# Shaping a minibinder against Brucella RuvC

A phenylalanine on a target helix, with a tyrosine and an isoleucine on either side, is the landmark of this site. The target is the crossover junction endodeoxyribonuclease RuvC from Brucella, which resolves Holliday junctions, and its partner is an 88-residue minibinder. Both the structures and the binding verdicts drawn from them are computed, not measured.

Target sequence: MRNLPQRMILFLDVATRTGWCAGRPGETPEYGSKRLAPEEAPPVAIVAHSQIFIRELIETYRPNVIIAEKPVFAGAMRGKTNHKTTRLLQCLPWAMAATAYHEKVFDYREMDQASIRYFILGRKPTTGKAKEEIMRAMEALGFEPQDDNASDALAGWLFACGEIAPDVNPAHTTPLFSQRREATTGDLF

Starting binder: RKRPPSPATLRVYLRKLVVRYRANDLADRYEADPDGLELARILRAAAEDLTEAGDSLFPESDEPEEAIEARRAETQAAVDVIDRILNA

This is the structural model for those sequences.
């Protein structure tokens, strides 16, 4: 194998219980979830702990690229969520991204949940059963995610591997297809 | 109790996911064109075949490694067929 810019990919499902998955494409990843602060903690403590946690992940895994699931806020705003909750949901992704920037991980991307689920399942999930179907797919592979957050992070990590490193085993892949896609990657940015 | 997937299994599975995704993406484009509906159905059937092939990659705690390797090879072959069609 020559010229193996194998990226260490850290995927985050950013929430008050944050799912994470770290690994190089084609290698077995590490994964988990962590509640960022005690349930009674004020929002500012949750935000502060998010920064500590992503810094710990960066120190541990030295990622070349960090990818977060794109947040979806439409339901929260329509649900008449109070201002403190809305601010928290908006702040967590930015707090993590800003901390990654301070740690000199400049390749920070977002990927949408629907695309991740379609990639893993090969179809749209059954209405109301998306979390269950993703969990089953991850378990069928032999992973043992502790909860939905870890499962979603694993799924997102697989999707990120497919987008960033579609030729994970170049000796057996079709280079022209992958190179044509890379030549049009301007559409991804 | 299941074992974590080996790198070899993950590579085959990831390649299957990528090729299936590309088949479905192309089918989505043909479905937007009334003249493309038959080709879209063919691409969907290929994607479904890849889904079924991938189901054989799941490790069983009591299966010998040789059987798992055979399943990887079968899945890889199915993926390669579809990948060649997509690149033609």
């Amino acid at each position: 194998m020559r010229n193996l810019p194998q990226r260490m990919i850290l995927f985050l499902d950013v929430a008050t219980r944050t799912g994470w998955c770290a690994g190089r494409p084609g290698e077995t990843p590490e994964y988990g979830s962590k509640r960022l602060a005690p349930e009674e903690a004020p929002p500012v403590a949750i935000v502060a702990h998010s920064q500590i946690f992503i810094r710990e992940l960066i120190e541990t895994y030295r990622p070349n690229v960090i990818i977060a699931e794109k947040p979806v806020f439409a339901g929260a705003m329509r649900g008449k969520t109070n201002h403190k909750t809305t601010r928290l949901l908006q702040c967590l992704p930015w707090a993590m991204a800003a901390t990654a920037y301070h740690e000199k991980v400049f390749d920070y991307r977002e990927m949408d949940q629907a695309s991740i689920r379609y990639f893993i399942l090969g179809r749209k999930p059954t209405t109301g059963k998306a979390k269950e179907e993703i969990m089953r797919a991850m378990e069928a592979l032999g992973f043992e995610p502790q909860d939905d957050n870890a499962s979603d992070a694993l799924a997102g990590w697989l999707f990120a591997c497919g987008e960033i490193a579609p030729d994970v085993n170049p000796a057996h892949t079709t280079p022209l297809f992958s190179q044509r896609r890379e030549a049009t990657t301007g559409d991804l940015f | 109790r299941k074992r974590p997937p080996s790198p070899a299994t993950l590579r085959v599975y990831l390649r299957k996911l990528v090729v299936r995704y590309r088949a479905n993406d192309l089918a989505d484009r043909y479905e937007a064109d009334p003249d493309g509906l038959e080709l879209a159905r063919i691409l969907r059937a290929a994607a479904e075949d890849l889904t079924e092939a991938g189901d054989s990659l799941f490790p069983e705690s009591d299966e010998p490694e040789e059987a798992i390797e055979a399943r990887r090879a079968e899945t890889q072959a199915a993926v390669d067929v579809i990948d060649r069609i997509l690149n033609a």

At the start, the binder's first helix sets Leu14, Leu17, Val18 and Tyr21 around that landmark, target Phe119, while its N-terminal loop runs past target Gly142. Each mutant is compared with the parent, meaning the best design so far.

## 1. L14W+L17Y

What happens to predicted binding with L14W+L17Y is that it drops sharply. In the parent, binder Leu14 rests against target Phe119, Cys161 and Val168, and binder Leu17 against target Phe119 and Ile120. The mutant cannot be placed reliably. Aromatic rings may be too bulky here, though neither replacement can be blamed alone.

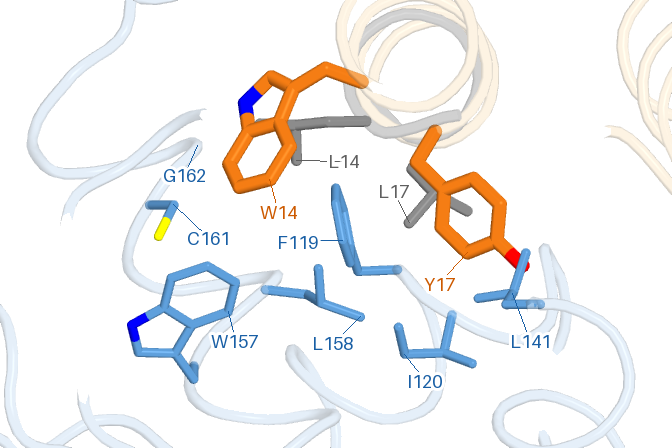
L14W+L17Y, with old side chains gray, new ones orange and target residues, including Phe119, Ile120 and Cys161, blue. These views use one predicted model apiece and draw its polar contacts as dashes; the discussion ignores those that don't recur across predictions.

## 2. P4L

Modeling suggests that, upon P4L, the binder loses much of its affinity. Pro4, in the binder's N-terminal loop, only grazes target Gly142, yet with leucine no convincing complex emerges. So faint a contact hardly explains the loss; perhaps a larger side chain keeps the loop from settling.

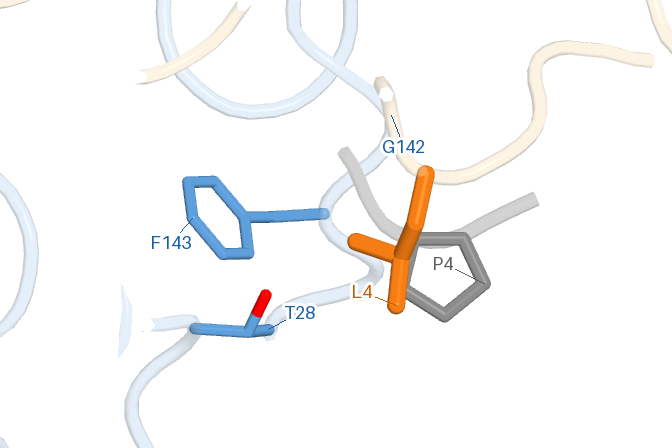
P4L laid onto the parent's pose, beside target Thr28, Gly142 and Phe143.

## 3. L14I+E60D

The L14I+E60D mutant's engagement with the target likely remains steady. Binder residue 14 keeps target Cys161 and trades target Phe119 and Val168 for Leu158, while binder loop residue 60 makes no lasting contact either way. Binder Arg1 gains a salt bridge to target Glu144 and binder Pro7 meets target Glu27, but binder Leu17 leaves target Ile120. The changes seem to cancel, and the parent stays.

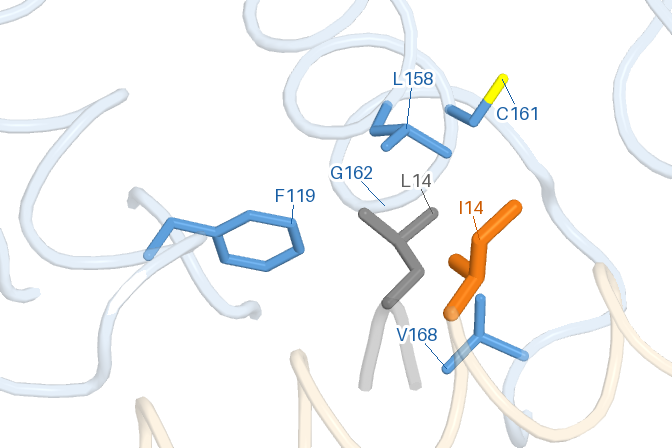
L14I among target Phe119, Leu158, Cys161 and Val168.

## 4. V18Q

Should the binder carry V18Q, its affinity is expected to fall steeply. Binder Val18 lies against target Phe119 and Gly162, and the mutant has no dependable pose. Glycine lets a neighboring helix come close, so the longer, polar glutamine probably fits poorly.

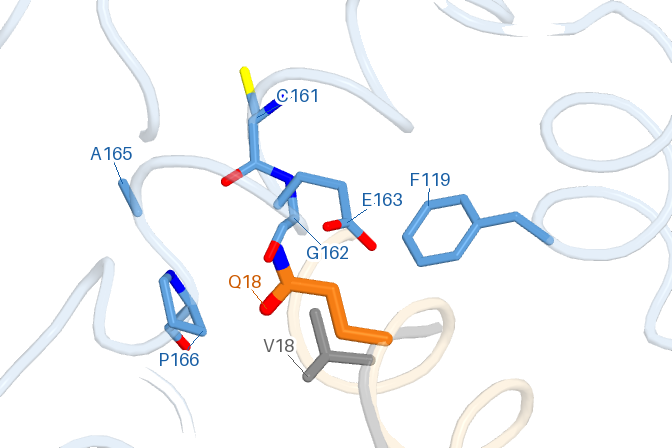
V18Q superposed on the parent's pose, near target Phe119, Cys161 and Gly162.

## 5. R3Y+P7H

Scoring R3Y+P7H suggests much poorer binding. In the parent, binder loop residue Arg3 brushes target Gly142, and Pro7, at the start of binder helix 1, brushes target Gly26 and Thr28. The mutant's placement is uncertain. Losing either a charge or a rigid proline could matter, and this pair cannot separate the two.

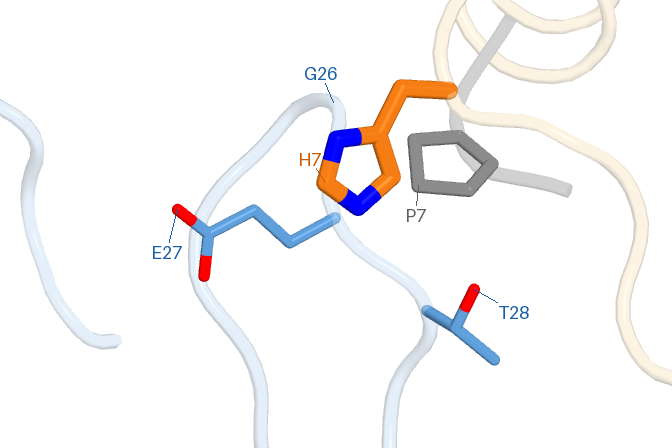
P7H laid onto the parent's pose, next to target Gly26, Glu27 and Thr28.

## 6. L14V

With L14V, predicted binding goes down a long way. No trustworthy pose replaces the one in which binder Leu14 reaches target Phe119, Cys161 and Val168. Isoleucine is also beta-branched and is tolerated in mutant 3, so valine's shorter reach is the likelier problem.

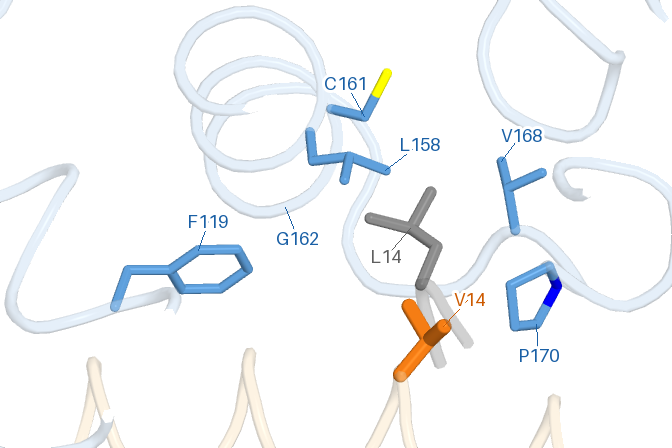
L14V with target Phe119, Leu158, Cys161 and Val168.

## 7. Y21N+A78L

Modeling suggests that the binder gains affinity upon Y21N+A78L. Binder Tyr21 leans on target Tyr118 and Phe119, whereas asparagine touches only Phe119, a ring that binder Leu14 now leaves. Residue 78, in binder helix 3, has no regular target contact before or after. A smaller residue 21 might relieve crowding, or leucine might firm up the fold. Both replacements pass into the new parent.

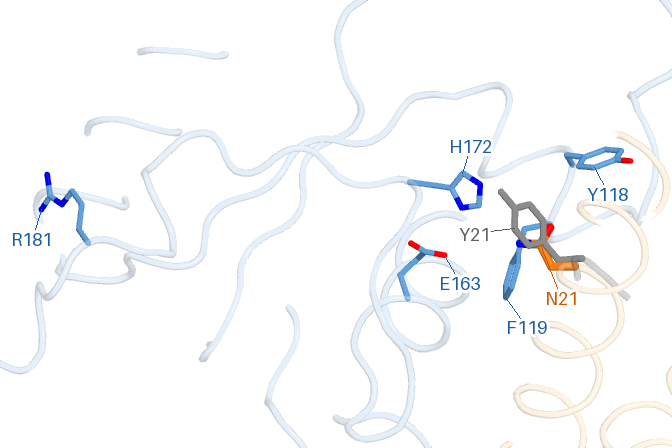
Y21N beside target Tyr118 and Phe119.

## 8. K2R+R44I

The K2R+R44I mutant's engagement likely fades severely. Binder Lys2 only skims target Gly142 and Glu144, but Arg44, in binder helix 2, hydrogen-bonds to target Tyr118. An isoleucine side chain cannot make that bond, which makes R44I the natural suspect. With two replacements and no reliable pose, that remains an inference.

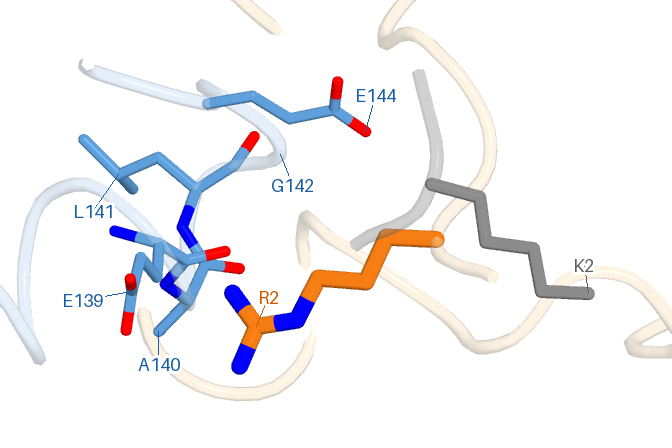
K2R laid onto the parent's pose, near target Gly142 and Glu144.

## 9. L17A

Should the binder carry L17A, its modeled affinity falls greatly. Binder Leu17 spans target Phe119 and Ile120; alanine reaches only Phe119. The pose shifts, and binder Arg20 and Asn24 lose hydrogen bonds to the target backbone at Ile120 and Gly122. Binder Lys2 finds the backbone of target Glu139, and binder Leu14 finds target Phe119 and Leu158, apparently without compensating. Leucine's length probably helps seat the helix.

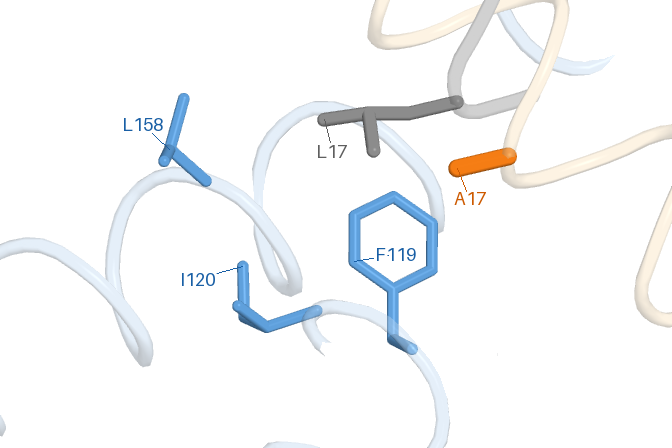
L17A facing target Phe119, Ile120 and Leu158.

## 10. P7Y

Scoring P7Y points to far poorer binding. Binder Pro7 makes only glancing contact with target Gly26, and the tyrosine mutant finds no settled position. Since the histidine of mutant 5 also accompanies a large loss, I suspect the start of this helix needs proline's compactness or rigidity.

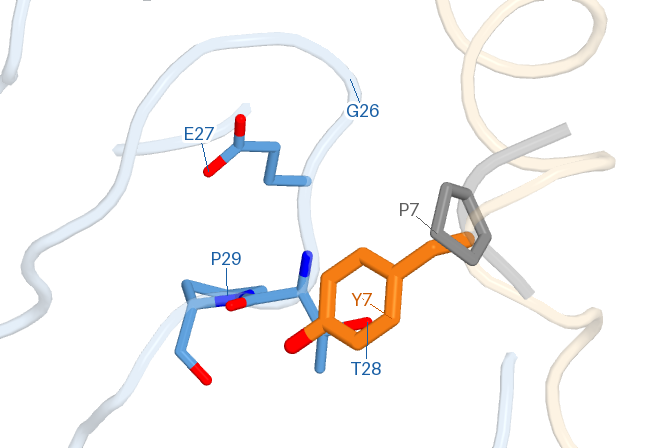
P7Y superposed on the parent's pose, along target Gly26 to Pro29.

## 11. V18M

What V18M does to computed binding is lower it drastically. Methionine still touches target Phe119 and Gly162, but binder Leu10, Arg20 and Asn24 lose their packing against target Trp157, Gly122 and Tyr118, respectively. Taken with V18Q, this suggests that a long side chain, polar or not, disturbs the fit along the helix.

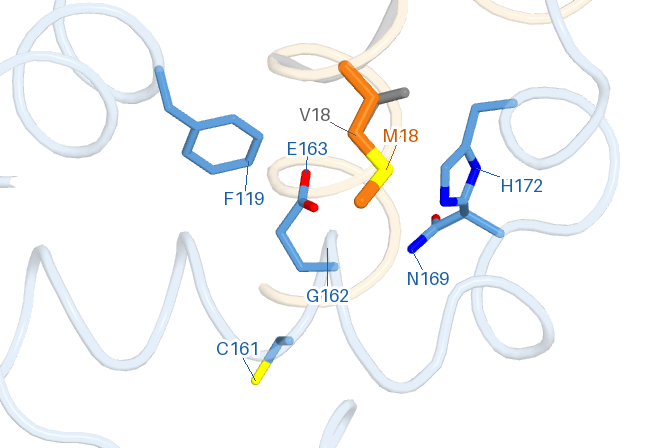
V18M, with the parent laid onto the new pose, near target Phe119 and Gly162.

## 12. P4G

Upon P4G, modeling suggests, the binder gains affinity. Where proline merely brushes target Thr28 and Gly142, glycine makes a main-chain hydrogen bond with the Gly142 backbone. The pose shifts, and binder Arg3 gains a backbone hydrogen bond to target Tyr31, along with packing and a salt bridge to target Glu144. Glycine's small size and flexibility plausibly allow an approach that neither proline nor leucine does. This mutant becomes the parent.

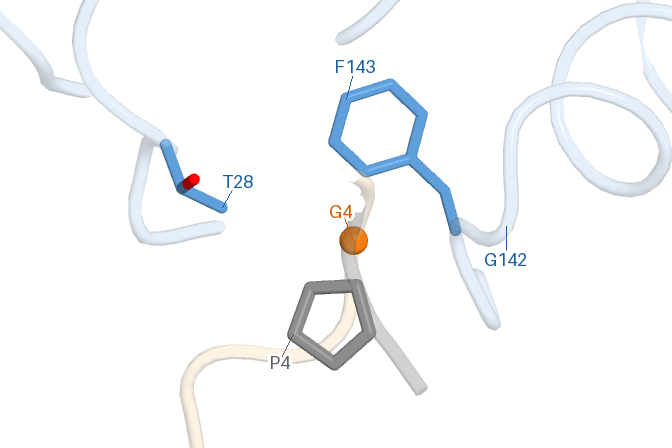
P4G beside target Thr28, Gly142 and Phe143.

## 13. R22H+D25R

The R22H+D25R mutant's engagement likely intensifies. In binder helix 1, His22 gives up the hydrogen bond that arginine makes to target Asn169, while Arg25 lies against target Tyr118, which aspartate scarcely reaches. The pose shifts, and binder Leu10 leaves target Glu27. Arginine's long chain and flat cationic tip suit an aromatic ring, but neither replacement is tested alone. Both are carried forward.

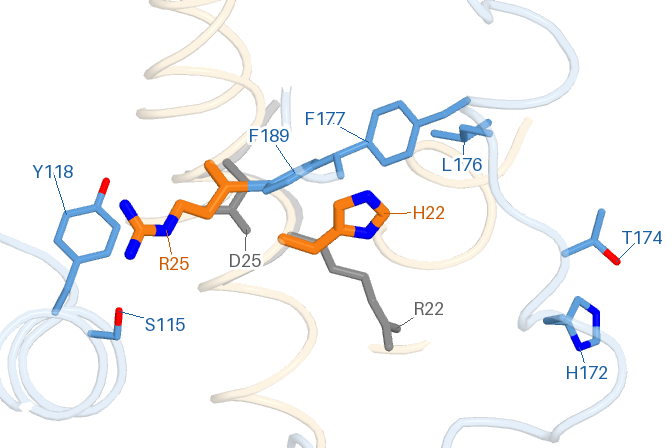
R22H+D25R with target residues including Tyr118, His172 and Phe177.

## 14. R3D+L17V

Should the binder carry R3D+L17V, its affinity is predicted to plunge. Binder Asp3 keeps the backbone bond to target Tyr31 but puts a like charge beside target Glu144, and binder Val17 misses target Ile120, as alanine does. In the shifted pose, binder Val18 and Asn21 leave target Phe119, and binder Arg20 loses its bond to target Ile120. New packing by binder Pro5 and Leu39 seems insufficient. Either replacement could be responsible.

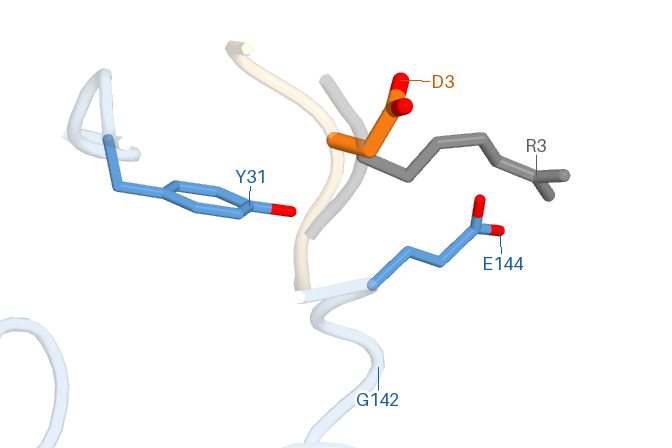
R3D near target Tyr31, Gly142 and Glu144.

## 15. R15I

Scoring R15I suggests much weaker binding. Arg15, in binder helix 1, only grazes target Asp167 and Val168, and isoleucine grazes Val168 alone. Yet the pose moves, and binder Gly4 and Arg11 lose hydrogen bonds to the target backbone at Gly142 and Gly26, although binder Pro5 and His22 gain packing. Attraction to target Asp167 may help orient the parent, but the direct contacts explain little.

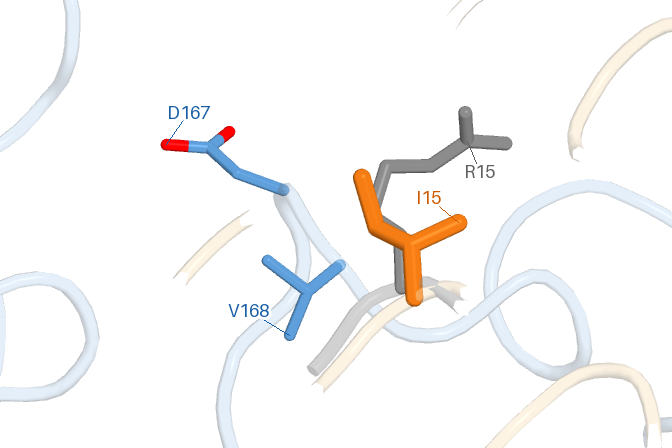
R15I next to target Asp167 and Val168.

## 16. K2R

With K2R alone, predicted binding stays put. Binder Lys2 rests on target Glu30, while arginine holds no steady contact, so that packing looks dispensable. This points further toward R44I as the trouble in mutant 8, although the parents differ. Lysine is retained.

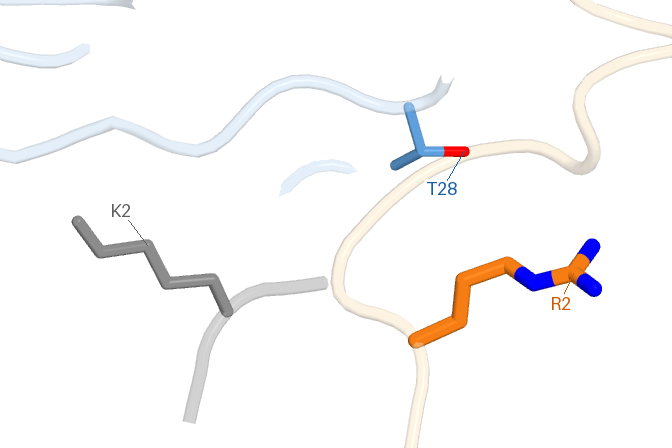
K2R, with the parent laid onto the new pose and target Thr28 drawn.

## 17. L10K

Modeling suggests that L10K costs the binder a great deal of affinity. Leu10, in binder helix 1, lies against target Trp157; lysine instead meets target Ala140 and Leu176 in a different pose. A charged group probably cannot stand in for the hydrophobic contact, and the parent stays.

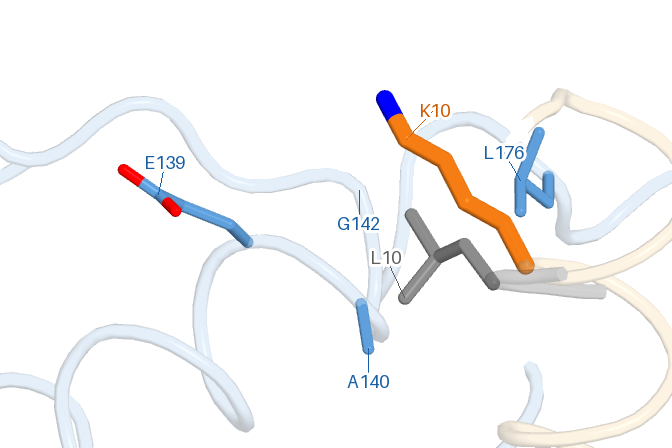
L10K, with the parent laid onto the new pose, near target Ala140 and Leu176.

## The best design and what the target wants

The best design is mutant 13, which carries P4G+Y21N+R22H+D25R+A78L. It is predicted to bind far better than the start, with a confidently modeled interface.

Final binder: RKRGPSPATLRVYLRKLVVRNHANRLADRYEADPDGLELARILRAAAEDLTEAGDSLFPESDEPEEAIEARRAETQALVDVIDRILNA

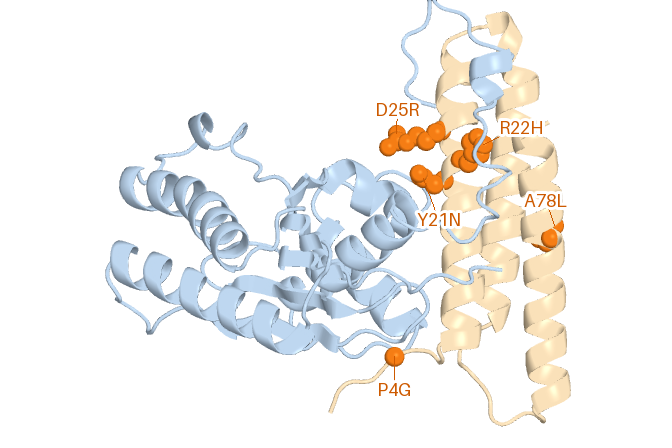
The whole final complex, with the target pale blue, the binder pale orange and side chains that differ from the start as orange spheres.

The predictions favor a helix with closely sized aliphatic side chains: binder Leu10 on target Trp157, leucine or isoleucine at binder position 14 on target Cys161, binder Leu17 across target Phe119 and Ile120, and a compact binder Val18 against target Gly162. Binder Tyr13 and Phe58 cover target Leu141.

Around that core, they favor polar partners. Binder Arg11, Arg20 and Asn24 hydrogen-bond to the target backbone, while target Tyr118 takes packing from binder Arg25 and hydrogen bonds from binder Asp28 and Arg44. In the binder's loop, Gly4 pairs with target Gly142, and Arg3 offers a positive charge to target Glu144.

On the binder, the predictions argue against shortening residues 14 or 17, lengthening residue 18, charging residue 10, adding bulk at 4 or 7, and probably placing an acid at 3. They also favor keeping Pro7 and Arg15, however slight their contacts look.